# Nanobody variants against a RelE/ParE family toxin

A helical leucine stood out in the target's binding site, lying against both a tyrosine and a phenylalanine of the starting nanobody (VHH). The target was a RelE/ParE family toxin from a type II toxin-antitoxin system of Weeksellaceae, and the site spanned a helical surface and the N-terminal strand.

Target sequence: MRVVFTKIAEISYGEILQFLSEVWTQREMNVFIDDVESIVTQLMEGKYRMFQKSQAGTRSALIGKKHVRMFFRKENENQINVILFFDMRQNPEKIIDLL

Starting nanobody: EVQLVESGGGVVQPGGSLRLSCAASGFILKYFKMAWYRQAAGIERELIASISARGATSYVDSVKGRFTISRDNSENTMYLQMNSLRAEDTGLYYCARLDVGSSGNNYWGQGTLVTVSS

Folding the sequences together gives this model.
């Protein structure tokens, strides 16, 4: 299974990493990054349907039992796109505009 | 904008040493898996060393024990220390920020030339 980051996913991931690095310890940042990589690995293994259904035909996962959610969508039998990283402490109505 | 700029290449005798640098801008280097690749004439670009976000390093057998990948997170810079250089180490050396997904869409620098000749 190919896992492809969209431009929005790359931008939102980079912005969240930069923001969290200002308020989290290195240990917390490591756990966050490890969780993202673990989710990507599971998606590459084809483990898609066990993730929570979410808006706009996506599925999602909460990263590290914290407040950032990762959104992804299966595009075809061979490809999953990672679409967005979102800090759930923001207005959740913004999610649909970004998906 | 993500940019990677390599430096430190040059001409060196067999058995010599060089230290390559990769200055990163537009992202925080320590949060990404980074790598050095090399390309000899007529050969495909090959991965030679990598460093994970956690700082775990990996090397191909041909450079293990001679090359050391490292980073200085305060300078947002990655390094490749190359010791005991051999003629077969000649080539273009690229730094890369590796794709978090599986598409292989890495970010690349423009490369720095290393020539090992007697």
């Amino acid at each position: 299974m190919r896992v492809v980051f969209t431009k929005i996913a790359e931008i939102s991931y980079g912005e969240i990493l930069q923001f969290l690095s200002e308020v989290w310890t290195q240990r917390e940042m490591n756990v966050f990054i490890d969780d993202v990589e673990s989710i990507v690995t599971q998606l590459m293994e084809g483990k898609y349907r066990m993730f929570q259904k979410s808006q706009a035909g996506t599925r999602s996962a909460l990263i590290g039992k914290k407040h950032v959610r990762m959104f992804f969508r299966k595009e075809n039998e061979n490809q999953i796109n990672v679409i967005l990283f979102f800090d759930m402490r923001q207005n959740p109505e913004k999610i649909i505009d970004l998906l | 904008e993500v940019q990677l700029v390599e430096s430190g290449g040059g001409v060196v005798q067999p058995g010599g040493s060089l230290r390559l640098s990769c200055a990163a801008s537009g992202f925080i280097l320590k949060y990404f898996k980074m790598a050095w690749y090399r390309q000899a004439a007529g050969i495909e670009r090959e991965l030679i060393a990598s460093i994970s976000a956690r700082g775990a390093t990996s090397y191909v057998d041909s450079v293990k024990g001679r090359f050391t990948i490292s980073r200085d997170n305060s300078e947002n810079t990655m390094y490749l220390q190359m010791n005991s250089l051999r003629a077969e180490d000649t080539g273009l050396y690229y730094c890369a920020r590796l794709d978090v997904g599986s598409s292989g869409n890495n970010y690349w620098g423009q490369g720095t030339l290393v020539t090992v000749s007697s």

All structures and binding effects were computed, and none was measured. Residues were numbered sequentially along each chain, not by an antibody scheme. Each mutant was made from, and compared with, the best design so far, called the baseline.

## 1. Tyr31 to Leu

Binder Tyr31 in CDR1 rested against target Leu17, Ser21, Met29 and Ile33. Its replacement with Leu came out behind in the prediction and was dropped. No reliable binding arrangement emerged, perhaps because the smaller side chain could not span this patch.

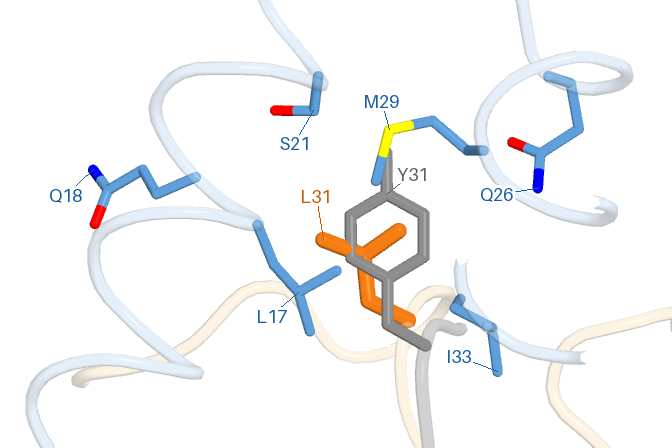
Tyr31 to Leu, with the old side chain gray, the new one orange, and target residues including Leu17, Ser21, Met29 and Ile33 blue. Dashes in these pictures mark polar contacts in a single prediction; the discussion ignores those that don't recur across predictions.

## 2. Ser102 to Tyr

Tyr replaced binder Ser102, a CDR3 residue that hydrogen-bonded to the backbone of target Val3 and touched Met44. The change was predicted to be strongly deleterious and was discarded. The nanobody's placement became uncertain, suggesting too little room for a ring beside the strand.

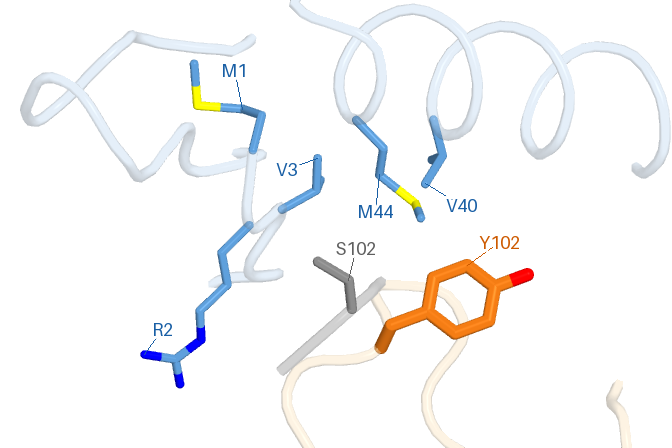
Ser102 to Tyr, with target Met1, Arg2, Val3, Val40 and Met44.

## 3. Ser102 to Asn

The same serine, paired backbone to backbone with target Val3, became Asn. This mutant came out far ahead in the prediction and became the baseline. Asn102 kept the Val3 and Met44 contacts, hydrogen-bonded to the backbone of target Met1 and lay against Arg2. Binder Phe32 also gained contact with target Tyr13. The amide probably reached backbone groups beyond the range of serine's short hydroxyl.

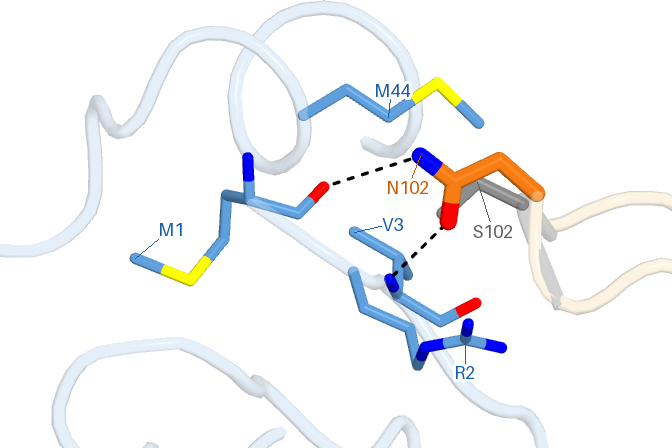
Ser102 to Asn, with target Met1, Arg2, Val3 and Met44.

## 4. Val100 to Leu

Binder Val100 in CDR3, which leaned on target Phe5, was lengthened to Leu. The replacement was predicted to be neutral and was not kept. Leu100 reached target Tyr13 as well as Phe5, and binder Ala53 settled against target Ile33, but the added contact brought no evident advantage.

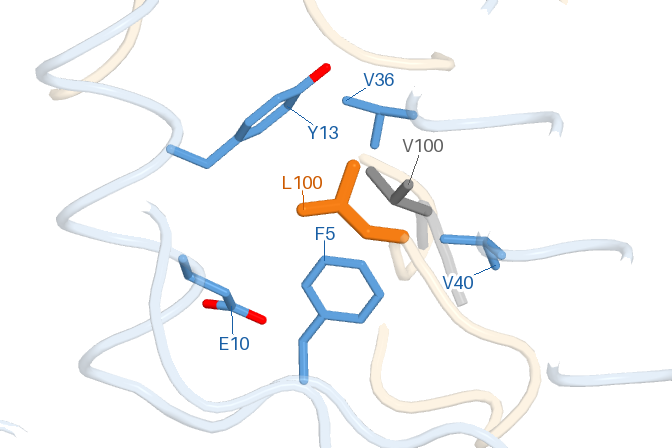
Val100 to Leu, with target Phe5, Glu10, Tyr13, Val36 and Val40.

## 5. Tyr31 to Phe

Replacement with Phe removed the hydroxyl from binder Tyr31, which covered target Leu17, Ser21, Met29 and Ile33. The mutant came out level in the prediction, so Tyr stayed. Phe31 covered the same residues, implying that the ring mattered more than its hydroxyl.

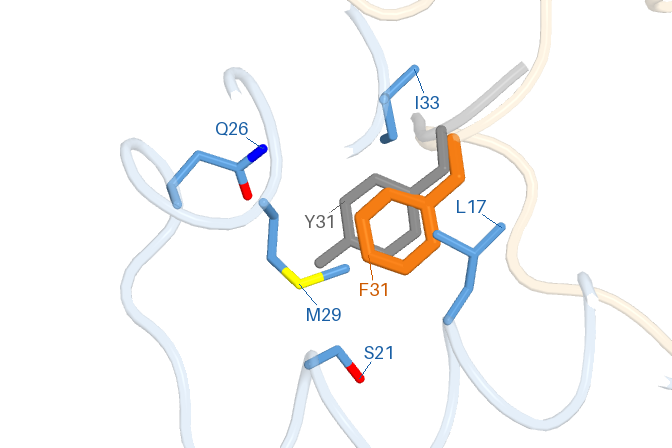
Tyr31 to Phe, with target Leu17, Ser21, Gln26, Met29 and Ile33.

## 6. Tyr31 to Lys

Lys took the place of binder Tyr31 on the patch around target Leu17 and Met29. The prediction put this mutant far behind, and it was set aside. No dependable model of the complex resulted, plausibly because a flexible, charged chain suited this mostly nonpolar surface poorly.

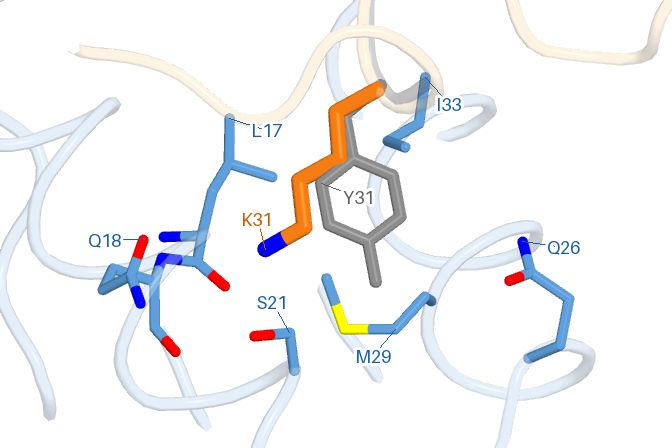
Tyr31 to Lys, overlaid on the baseline's pose, with target Leu17, Ser21, Met29 and Ile33.

## 7. Asn102 to Leu

Binder Asn102, hydrogen-bonded to the target backbone at Met1 and Val3, was changed to Leu. The predicted effect was strongly deleterious, and Asn remained. The binding geometry was unresolved. Leu is similar in size but has no side-chain hydrogen-bonding groups, so polarity seemed important here.

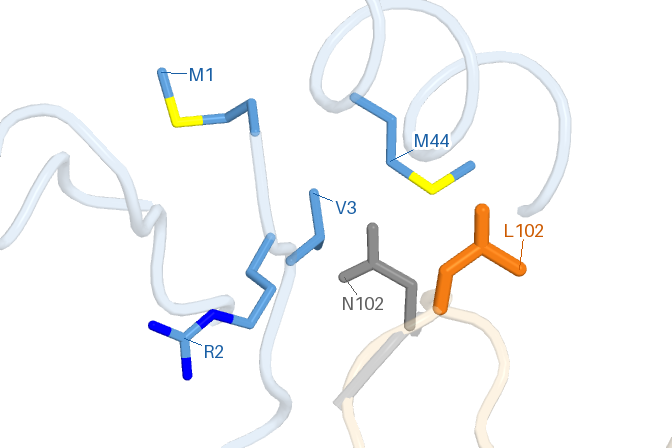
Asn102 to Leu, with target Met1, Arg2, Val3 and Met44.

## 8. Arg97 to Asn

Binder Arg97 in CDR3 formed a salt bridge with target Glu10 in this baseline. With Asn there, the design fell far behind in the prediction and was dropped. It could not be positioned reliably. Losing the positive charge near Glu10 was one possible cause, and an altered loop shape another.

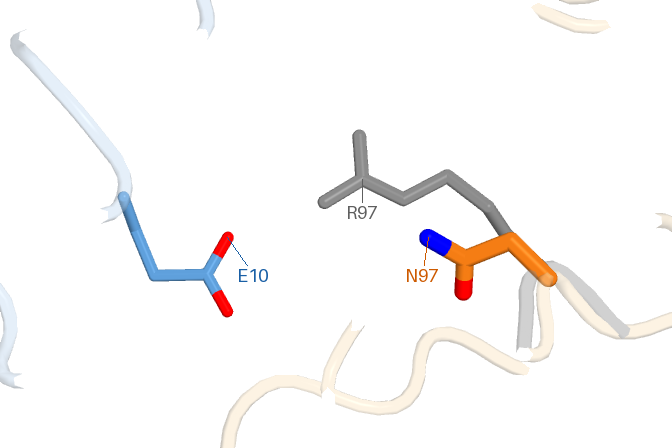
Arg97 to Asn, overlaid on the baseline's pose, with target Glu10.

## 9. Asn102 to Gly

Replacement with Gly removed the side chain of binder Asn102, which contacted target Met1, Arg2, Val3 and Met44. This was predicted to be highly deleterious, leaving the baseline unchanged. The modelled interface was uncertain. Gly probably gave up the amide's hydrogen bonds while also loosening the loop.

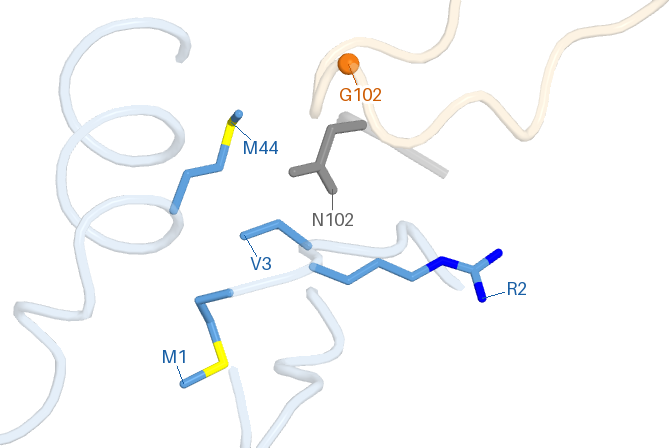
Asn102 to Gly, with target Met1, Arg2, Val3 and Met44.

## 10. Phe32 to Tyr

Binder Phe32 in CDR1, lying against target Tyr13 and Leu17, became Tyr. The replacement was predicted to be beneficial and joined Asn102 in the baseline. Tyr32 touched the same residues and showed no new hydrogen bond to the target, so the contacts did not explain the gain.

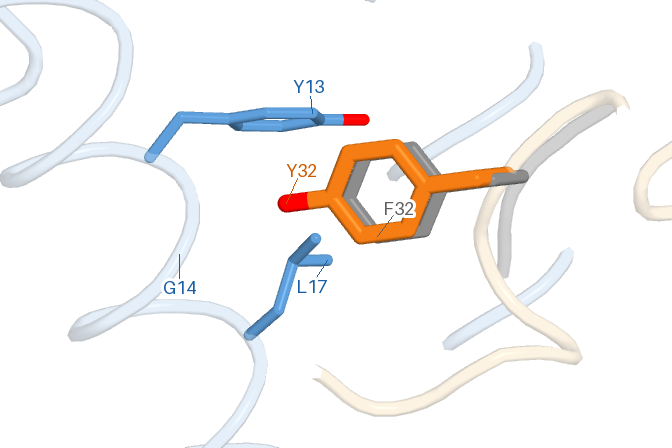
Phe32 to Tyr, with target Tyr13, Gly14 and Leu17.

## 11. Ile28 to Asn

Asn replaced binder Ile28, which sat against target Gln18 from CDR1. The mutant came out behind in the prediction and was not kept. Asn28 made no consistent target contact, although binder Ala53 gained packing against target Ile33. Nonpolar Ile likely fitted the carbon portion of Gln18 better than a small amide did.

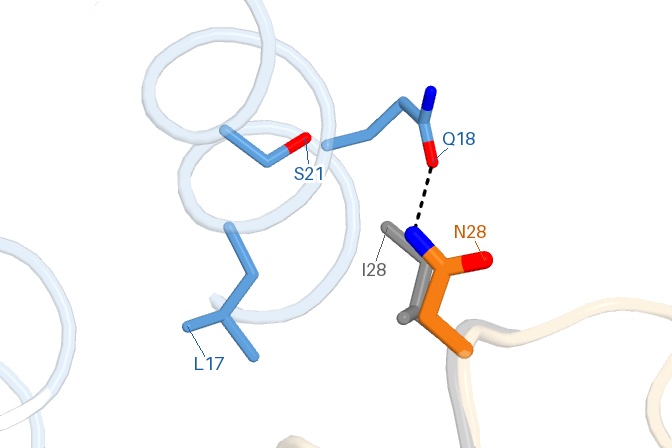
Ile28 to Asn, with target Leu17, Gln18 and Ser21.

## 12. Tyr32 to Met

Binder Tyr32, whose ring met target Tyr13 and Leu17, was exchanged for Met. A strongly deleterious effect was predicted, so Tyr stayed. Met32 only grazed those residues, and a regained salt bridge from binder Arg97 to target Glu10 did not compensate. A broad, rigid ring apparently filled this space better than a flexible chain.

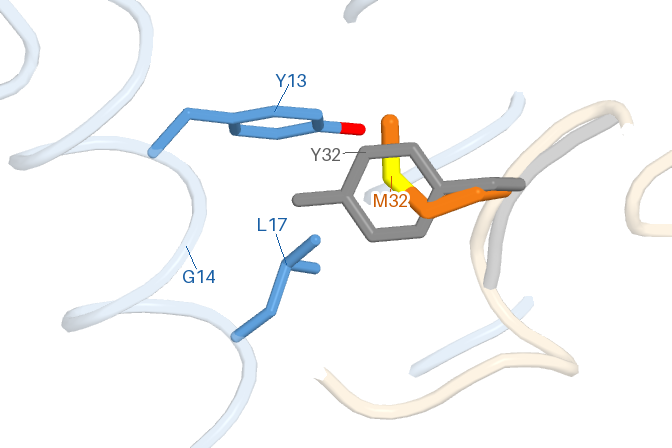
Tyr32 to Met, with target Tyr13, Gly14 and Leu17.

## 13. Tyr31 to Arg

Arg was substituted for binder Tyr31 over target Leu17, Ser21, Met29 and Ile33. It came out far behind in the prediction and was discarded. Arg31 hydrogen-bonded to target Ser21 and Gln26 and still touched Met29 and Ile33, but lost Leu17. The polar bonds seemingly could not make up for the ring's hydrophobic coverage.

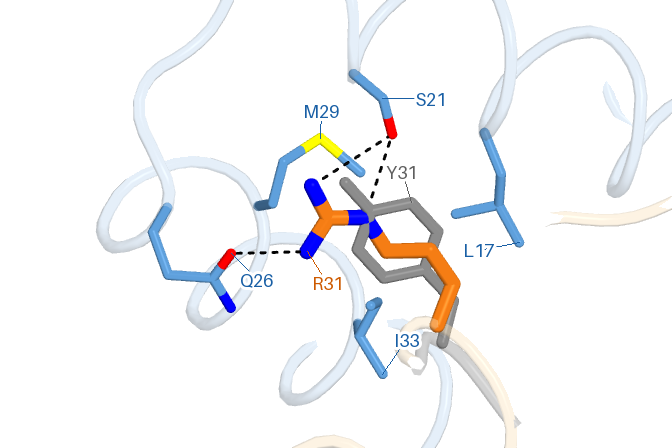
Tyr31 to Arg, with target Leu17, Ser21, Gln26, Met29 and Ile33.

## 14. Val100 to Gln

Binder Val100, in contact with target Phe5, became Gln. The prediction was neutral, and the baseline stood. Gln100 lay against both Phe5 and target Tyr13. The cost of partly burying an amide may have cancelled the value of its longer reach.

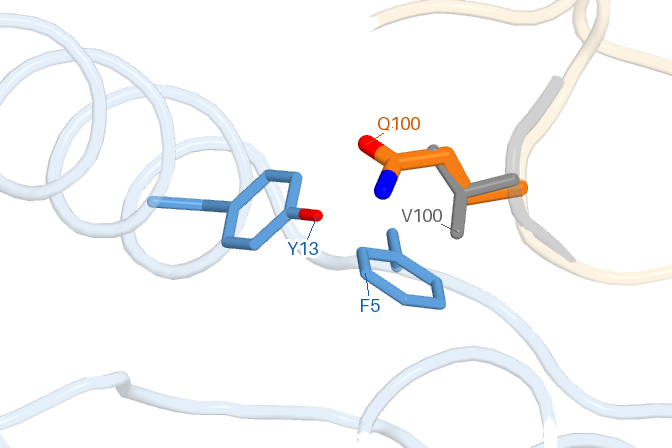
Val100 to Gln, with target Phe5 and Tyr13.

## 15. Ala53 to Leu

Binder Ala53 in CDR2, which just brushed target Ile33, was enlarged to Leu. The replacement was predicted to be strongly deleterious and was dropped. Leu53 packed against Ile33, but binder Tyr32 lost contact with target Tyr13. The added bulk may have shifted the nanobody at the expense of CDR1.

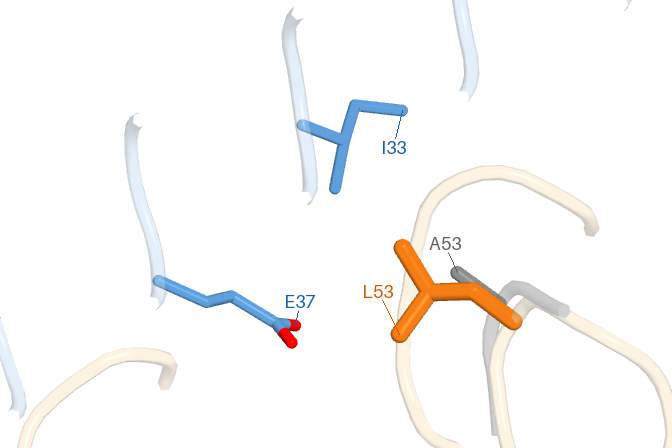
Ala53 to Leu, with target Ile33 and Glu37.

## 16. Gly101 to Trp

Trp replaced binder Gly101, a CDR3 residue in light contact with target Val3, Phe5, Val40 and Met44. The prediction left this mutant far behind, and Gly was retained. No trustworthy placement was found. The indole was probably too large, or the loop needed glycine's backbone freedom.

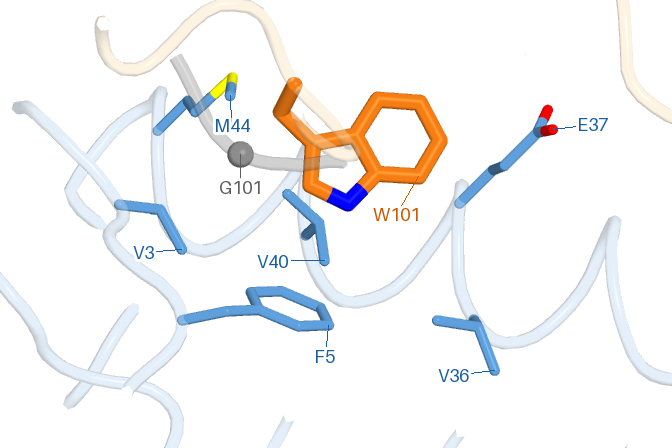
Gly101 to Trp, with target Val3, Phe5, Val40 and Met44.

## 17. Val100 to Leu

Binder Val100, still resting on target Phe5, was changed to Leu, now with Tyr32 present. The mutant came out ahead in the prediction and became the baseline. Leu100 contacted target Phe5 and Tyr13, while binder Asp99 came near the like-charged target Glu10. This replacement had been neutral alongside Phe32, so its predicted benefit appeared to depend on Tyr32, possibly because both side chains met Tyr13.

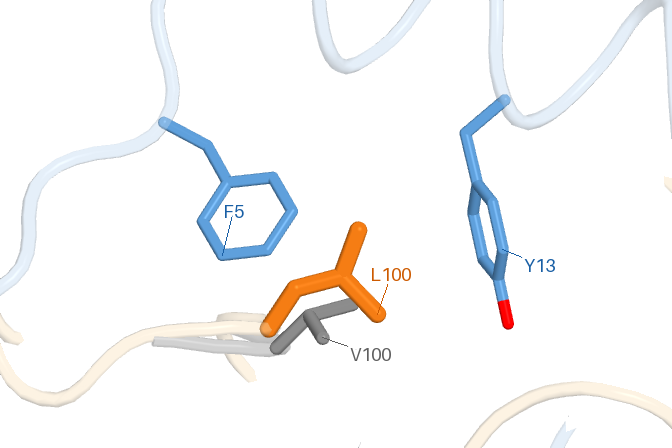
Val100 to Leu, with target Phe5 and Tyr13.

## The resulting design

The best design overall carried Phe32 to Tyr, Val100 to Leu and Ser102 to Asn. It came out far ahead of the start in the prediction, with a confidently modelled interface.

Final nanobody: EVQLVESGGGVVQPGGSLRLSCAASGFILKYYKMAWYRQAAGIERELIASISARGATSYVDSVKGRFTISRDNSENTMYLQMNSLRAEDTGLYYCARLDLGNSGNNYWGQGTLVTVSS

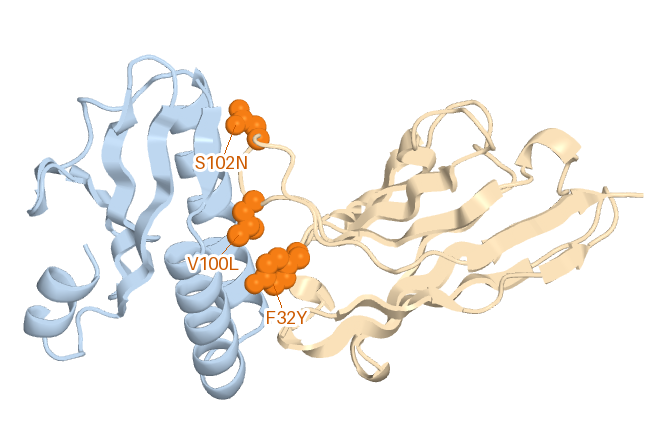
The whole final complex, with the target pale blue, the binder pale orange and side chains that differ from the start as orange spheres.

## What the predictions favored

Along the target's N-terminal strand, the predictions favored a compact polar residue able to hydrogen-bond to backbone. At binder position 102, Asn far outperformed Ser, whereas Tyr, Leu and Gly were strongly disfavored.

Over the helices, they favored aromatic rings in CDR1: Tyr or Phe at 31, and Tyr ahead of Phe at 32. With Tyr32 present, Leu was preferred at binder position 100, spanning target Phe5 and Tyr13. Nonpolar Ile28 and positively charged Arg97 were each preferred to Asn, although the Arg97 salt bridge was not seen in every baseline.

The final model also held polar links from binder Lys30 to target Gln26, binder Arg54 to target Asp34, and binder Tyr107 to target Lys7 and Glu10, but no mutant tested them.

The predictions argued against Leu or a positive charge at binder position 31, Met at 32, and bulky replacements for Ala53 or Gly101, even where such changes added new contacts.